Biochemist: The target is the bacterial recombination protein RecR: MPEALKRIIDMIHYLPGIGEKTAAKLAFFLLKANATYVSNFARALADLHEKVRECEVCHGMTDVEHPTCSICSDPRRDDTMICVVEDYLDMLSIDRTGVWRGRYHVLGGVISPIQGTTPDQLHYDSLFARILESPQVSEIILAMNPNIEGEATALYAIGHMPREVKISRLSKGLPHAGSIEYADEITLLSAFRGRG

The starting minibinder is: GRTIAERFDEASDFFKRVIEELRKNPGLFFSGNEERGEQYVELLLLAKVLGLITKEEIVESLREVMTEEQVERFLEKFRDFFESN

Predicted complex (target, then binder):
């Protein structure tokens, strides 16, 4: 096998959720693809770290030229509600539905003793400062995944909330073992669609 | 409406019930599976971060399933975590 092809297969295989067979198929697709497409793809990959930055308000992703992301800068968004998520992909998944009209806060992960992630490594301090500096914020929706680390991450936010606000828990799927998330799923649909 | 303290208590009930079951039967998490042992350790450390259990209570629980040397290695491994929140 040519060295250059092997290198691309290995780089693709490094990606999470990609098996060796899939990596080889993707590499071979790129080998046979139009040269302009491949050149543009390589340039786009090289630009990621240089042209993408973290939003100063919500810690989602934004263009390097815009320190505040398009959602935080959108005056049509309801600035009384903040949806707190683990990561940016969760933010995108929720926003893609078109039913959420509020704003976001990205913690950047979950509390994980095994992975060595403590609360001070997550964007809790900026969340709490944002809530204090924004008296119009009246509701916080906790959209962490329904697993033990996600629950601990949500509970930490509840226990350290800097003032009284309405707190809701969002379930992104069927309830976890123990079924406590069933009512939260109904609450989620109601909150997102503005039906009371 | 409910206070933040009442919301925290309600939301933590699941977590508290899981901790109570683990304390009653710690061997169930260590018998035949080291991955379950790691899950038990993680649960205790998460509970400590949330203020639901003390370091001393964690050490006591670990002594039921570990030797003193293993407990000492655990405490050293997670030293920064115990002292960082």
């Amino acid at each position: 096998m040519p060295e250059a092809l092997k290198r691309i297969i290995d780089m693709i295989h490094y990606l999470p959720g990609i098996g060796e067979k899939t990596a080889a198929k993707l590499a071979f697709f790129l080998l046979k693809a139009n040269a302009t497409y491949v050149s543009n793809f390589a340039r786009a990959l090289a630009d990621l770290h240089e042209k993408v930055r973290e939003c100063e308000v919500c810690h989602g992703m934004t263009d390097v030229e815009h320190p505040t992301c398009s959602i935080c800068s959108d005056p049509r968004r309801d600035d009384t509600m903040i949806c707190v998520v683990e990561d940016y992909l969760d933010m995108l998944s929720i926003d893609r539905t078109g039913v959420w009209r509020g704003r976001y806060h990205v913690l950047g992960g979950v509390i994980s003793p095994i992975q060595g992630t403590t609360p001070d490594q997550l964007h809790y301090d900026s969340l709490f400062a944002r809530i204090l500096e924004s008296p119009q914020v009246s509701e916080i929706i906790l959209a962490m995944n329904p697993n033990i680390e996600g629950e601990a991450t949500a509970l930490y936010a509840i226990g350290h909330m800097p003032r009284e606000v309405k707190i809701s828990r969002l379930s992104k799927g069927l309830p976890h073992a123990g079924s406590i998330e069933y009512a939260d799923e109904i609450t989620l649909l109601s909150a997102f669609r503005g039906r009371g | 409406g409910r206070t933040i303290a009442e919301r925290f208590d309600e939301a933590s009930d699941f977590f508290k019930r899981v901790i109570e079951e683990l304390r009653k039967n710690p061997g169930l998490f260590f018998s035949g599976n080291e991955e379950r042992g790691e899950q038990y350790v993680e649960l205790l450390l998460l509970a400590k971060v949330l203020g639901l259990i003390t370091k001393e209570e964690i050490v006591e629980s670990l002594r039921e399933v570990m030797t003193e040397e293993q407990v000492e290695r655990f405490l050293e491994k997670f030293r920064d975590f115990f002292e960082s929140n």

Structural biologist: Every structure and every effect on binding here comes from computation, not experiment.

Biochemist: Is the binder worse after E42→Y + L43→M?

Structural biologist: Yes, it is predicted to bind far worse. In helix 2, Y42 removes a like-charge pairing with target E149 and hydrogen-bonds to it, while M43 keeps target I148 and adds L188. These favorable-looking contacts don't explain the loss.

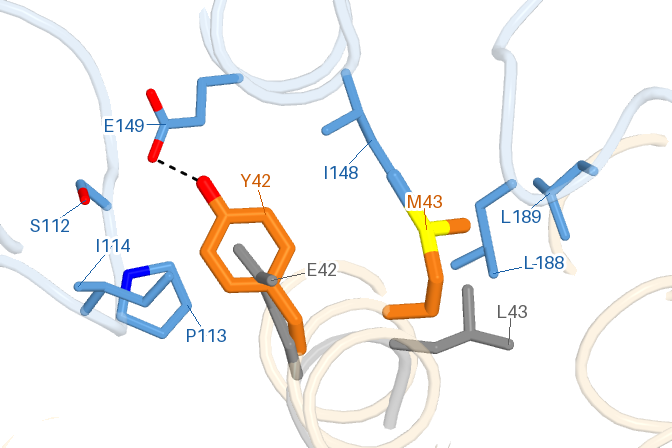
E42→Y + L43→M near target I148, E149 and L188, with old side chains gray, new ones orange and target residues blue. Here and below, any dashes link polar atoms that lie close in one sampled model; the description keeps to bonds found in a majority of the models.

Biochemist: Is T3→V + F78→A likely to be harmful?

Structural biologist: Yes, likely very harmful. Neither residue at loop position 3 steadily touches RecR. A78 loses a faint contact with target P113, and the binder repositions. Perhaps F78 supports the binder's fold, but the two effects can't be separated.

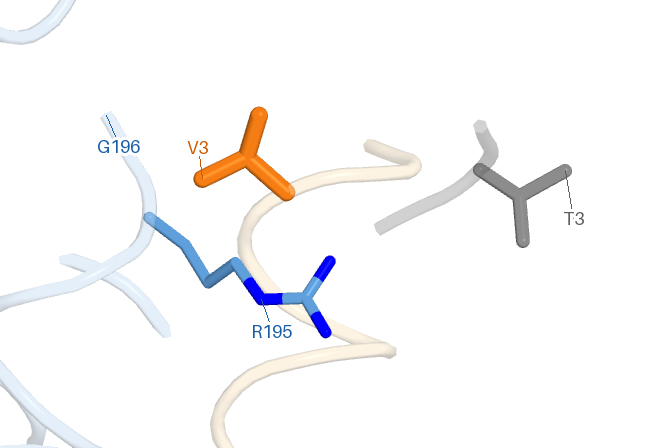
T3→V with target R195 and G196.

Biochemist: Does T3→S reduce binding?

Structural biologist: No, predicted binding increases, so this becomes the parent. Unlike threonine, serine grazes target E164. The binder shifts, its F15 trading target I148 for A152 and its E42 hydrogen-bonding to target S112. The benefit may lie in that repositioning.

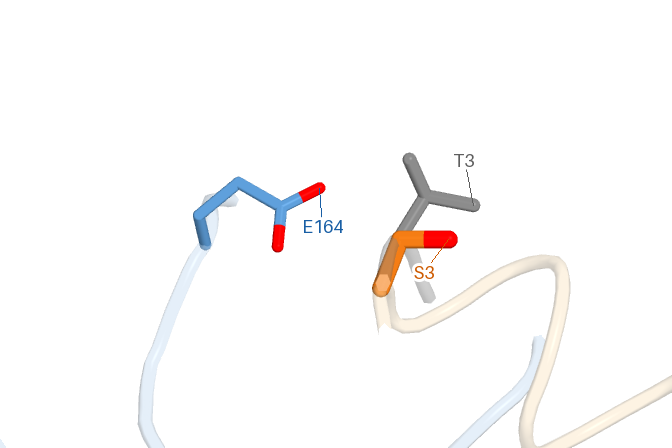
T3→S beside target E164.

Biochemist: Would I4→N + S84→I be worth keeping?

Structural biologist: Yes, modelled binding improves, and both carry forward. In helix 1, I4 merely rests against target M161, R163 and E164. N4 hydrogen-bonds to R163's backbone and, through its own backbone, to E164. Loop residue 84, previously free, now packs against target T118 and P119. The pose moves too, and either replacement could be responsible.

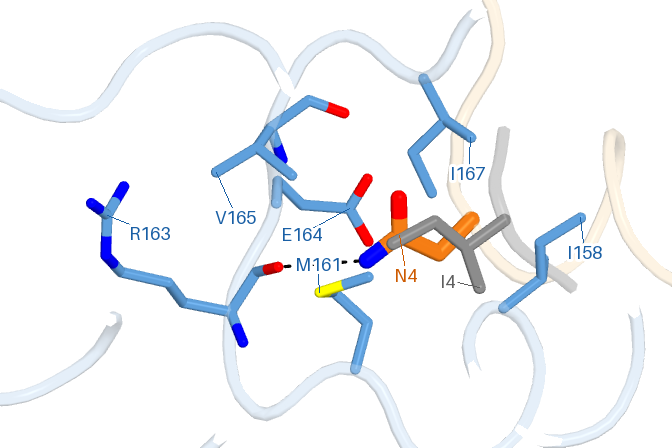
I4→N among target M161, R163 and E164.

Biochemist: Would F8→V + E21→K be a step backward?

Structural biologist: Yes, a large one in the prediction. In helix 1, F8 covers target L155, I158 and G159, whereas valine reaches only I158. K21 newly meets the acidic target residues D184 and E185, but the binder shifts, breaking hydrogen bonds from its N4 to target E164 and its R7 to target I167.

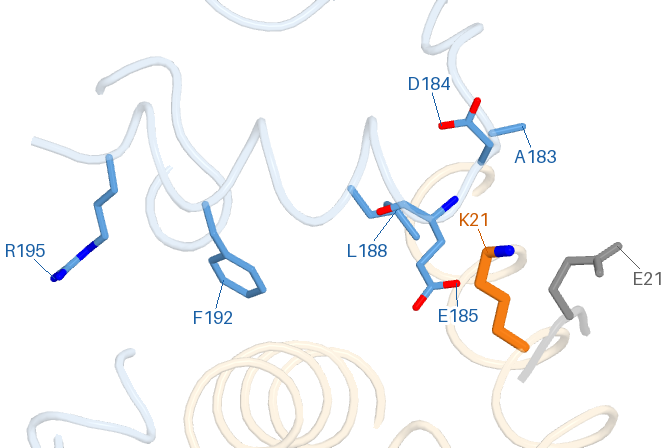
E21→K near target D184 and E185.

Biochemist: Gain, loss or no change from Q39→K?

Structural biologist: Essentially no predicted change, so the parent stays. Neither side chain at this helix 2 position steadily contacts RecR, which may explain the indifference.

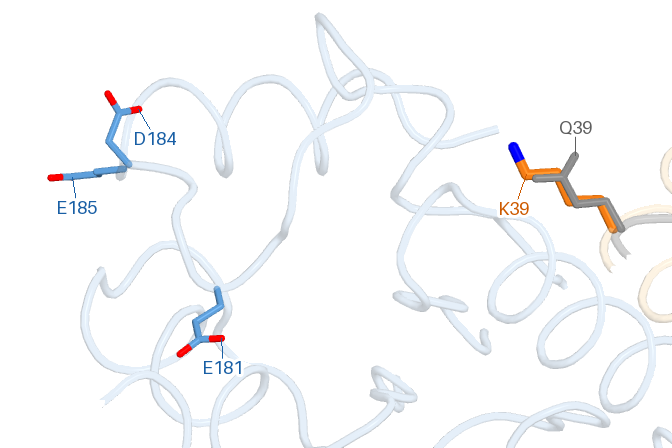
Q39→K with target E181, D184 and E185.

Biochemist: Is the binder worse after A11→G + D80→A?

Structural biologist: No, it is predicted to bind better and becomes the parent. A11 packs against target L155, which glycine only brushes, and position 80 in helix 4 grazes target T118 before and after. Binder F8 also loses target I158. The contacts don't account for the gain.

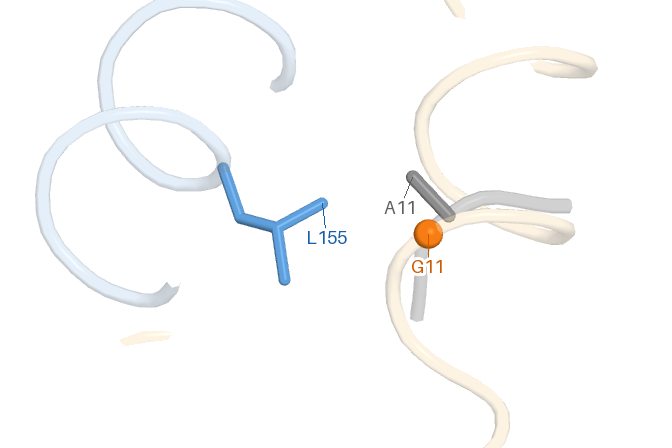
A11→G beside target L155.

Biochemist: Is F15→V likely to be harmful?

Structural biologist: Yes, likely severely. From helix 1, F15 spans target I148, A152 and L155, while valine scarcely reaches I148. That hydrophobic patch probably needs a large side chain to cover it.

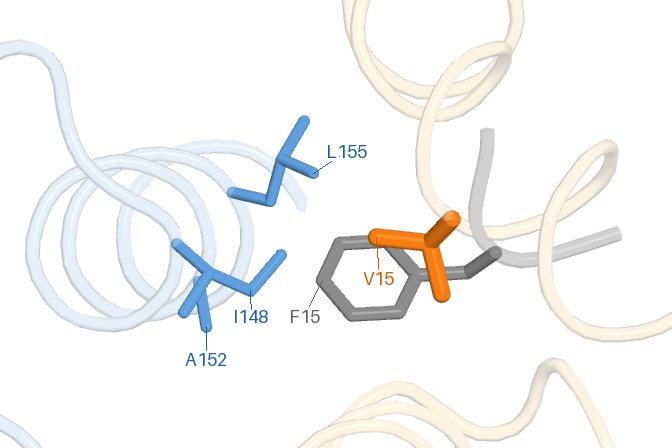
F15→V facing target I148, A152 and L155.

Biochemist: Does N4→L + G11→A reduce binding?

Structural biologist: Yes, sharply in the model. A11 regains packing with target L155, but the binder shifts, and L4 lies against target S168 without the hydrogen bonds to R163 and E164. Earlier parents accommodate A11, so I suspect the leucine, though it isn't isolated.

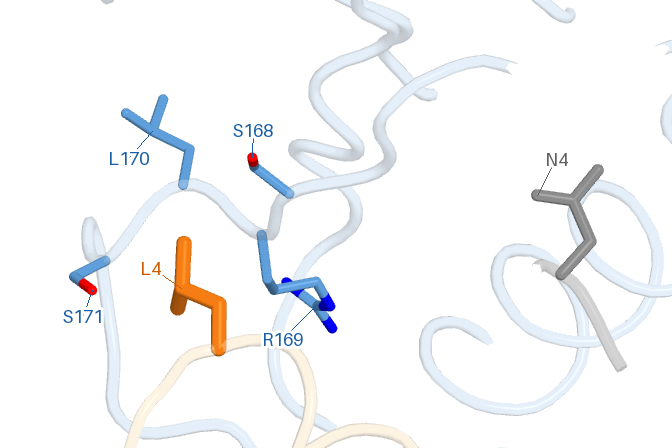
N4→L near target S168 and R169.

Biochemist: Would F8→Q + L50→F be worth keeping?

Structural biologist: No, predicted binding declines steeply. F50 in helix 2 keeps leucine's target partners, A152, L155 and Y156. Polar Q8 only skims target L155, I158 and G159, and binder N4 loses its hydrogen bonds as the pose changes. Poorer hydrophobic coverage may contribute.

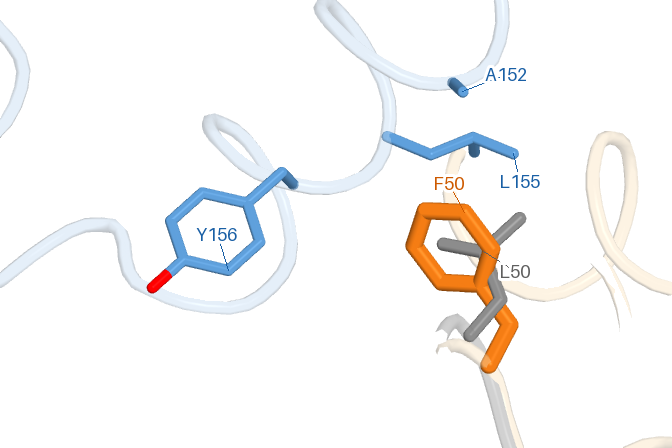
L50→F against target A152, L155 and Y156.

Biochemist: Would F8→V alone be a step backward?

Structural biologist: Yes, computed binding worsens. Valine exchanges target L155 and G159 for I158, and binder N4 again loses its bonds to target R163 and E164. The ring may help seat this end of helix 1.

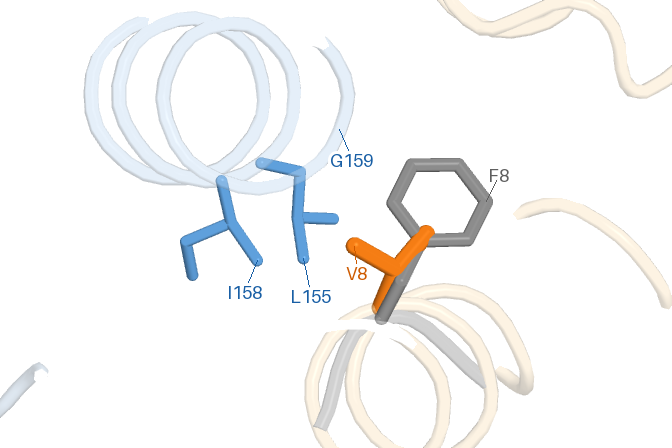
F8→V near target L155, I158 and G159.

Biochemist: Gain, loss or no change from F8→M?

Structural biologist: A predicted loss. Methionine keeps target L155 but misses G159. A flexible hydrophobic chain apparently can't match the flat ring against a glycine-bearing helix surface.

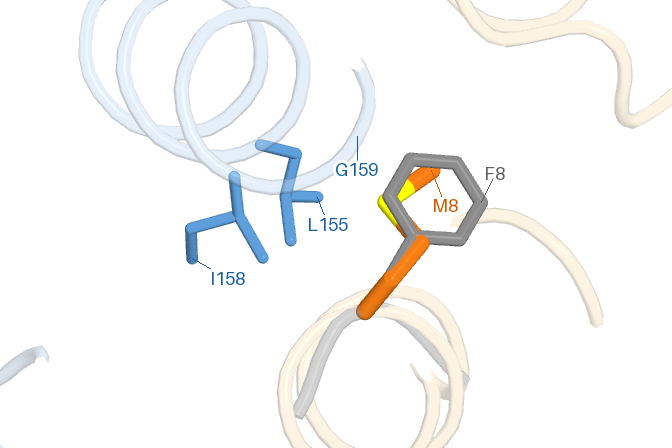
F8→M near target L155, I158 and G159.

Biochemist: Is the binder worse after L45→F + I84→M?

Structural biologist: No, it is predicted to bind about the same, and the parent stays. F45 in helix 2 still meets target P113, and M84 still meets T118 and P119. Both sites seem to accept another hydrophobic shape.

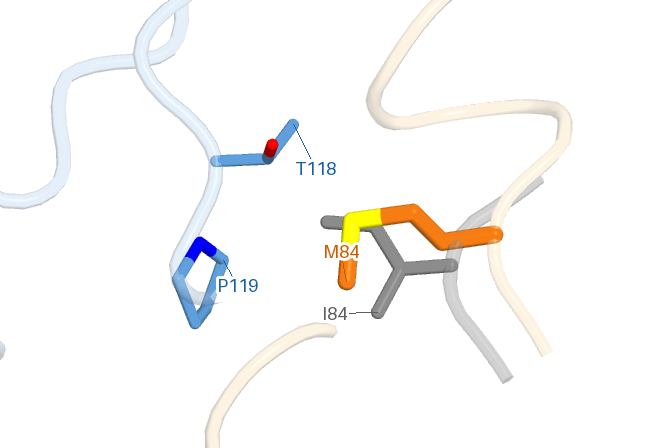
I84→M beside target T118 and P119.

Biochemist: Is N4→Y + R7→E likely to be harmful?

Structural biologist: Yes, likely harmful. Y4 packs against target E164 and I167 but lacks asparagine's hydrogen bonds. In helix 1, E7 forms a salt bridge with target R169, giving up arginine's bonds to the backbone of I167 and G196. The pose shifts, and the new charge pair apparently doesn't compensate.

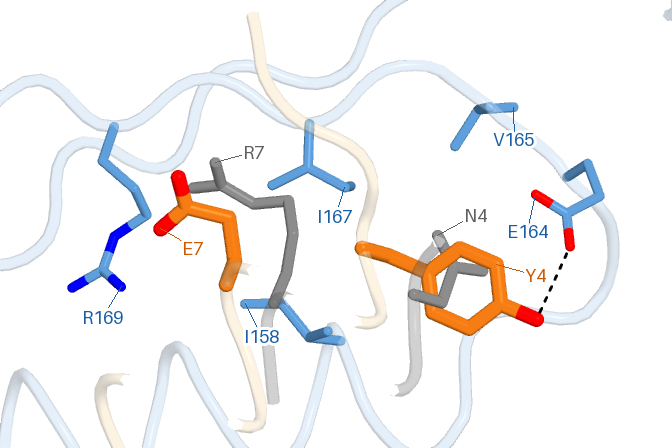
N4→Y + R7→E near target E164, I167 and R169.

Biochemist: Does L46→I + F81→V reduce binding?

Structural biologist: No, predicted binding holds, and the parent stays. I46 in helix 2 keeps target P113 and A152 but loses I111 and I148. V81 in helix 4 keeps only P113 of the S112–T118 loop. New contacts, binder V41 with target I114 and binder E42 hydrogen-bonding to target S112, may offset this.

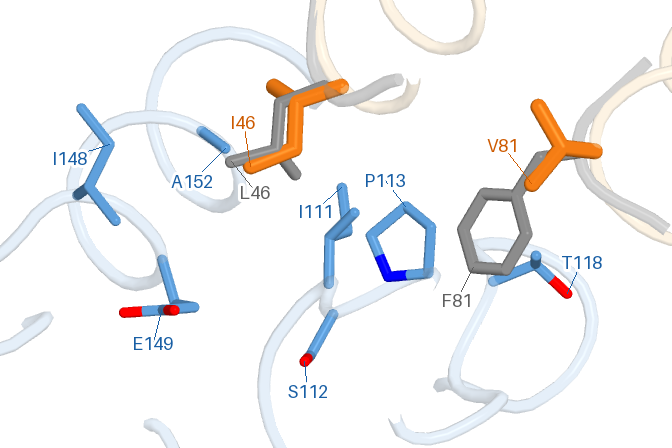
L46→I + F81→V around target P113, T118 and A152.

Biochemist: Would N4→V + E42→N be worth keeping?

Structural biologist: Not especially; modelled binding barely changes. V4 loses the bond to target R163, but keeps its backbone bond to E164 and adds I158. N42 replaces the like-charge pairing with a hydrogen bond to target E149. Both could be neutral, or they could cancel.

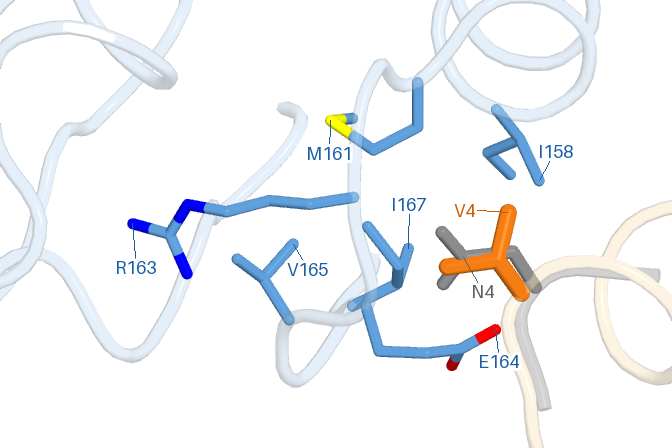
N4→V among target I158, R163 and E164.

Biochemist: Which design is best overall?

Structural biologist: The one carrying T3→S + I4→N + A11→G + D80→A + S84→I. It is predicted to bind far better than the start, with a confidently modelled interface: GRSNAERFDEGSDFFKRVIEELRKNPGLFFSGNEERGEQYVELLLLAKVLGLITKEEIVESLREVMTEEQVERFLEKFRAFFEIN

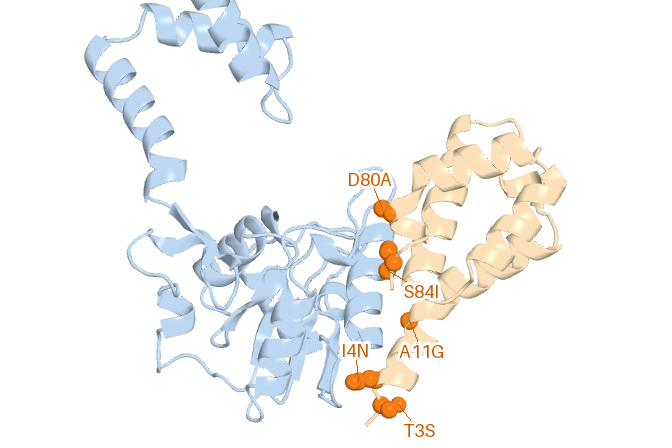
The final complex, with RecR pale blue, the binder pale orange and side chains differing from the start as orange spheres.

Biochemist: What does RecR want from a binder?

Structural biologist: The predictions favor hydrophobic coverage of its I148–G159 helix, particularly by binder F8 and F15, with F14, L43, L46, V49 and L50 alongside. Binder positions 45, 81 and 84 meet its P113–P119 stretch and seem to tolerate varied hydrophobic side chains.

They also favor serine at binder position 3, R7 bonding to the target backbone, and a compact residue such as asparagine at 4 that preserves the backbone hydrogen bond to target E164. Avoid shrinking F8 or F15, and be wary of leucine or tyrosine at 4, although those appear only in paired replacements. An added salt bridge or a relieved charge repulsion doesn't by itself promise better predicted binding.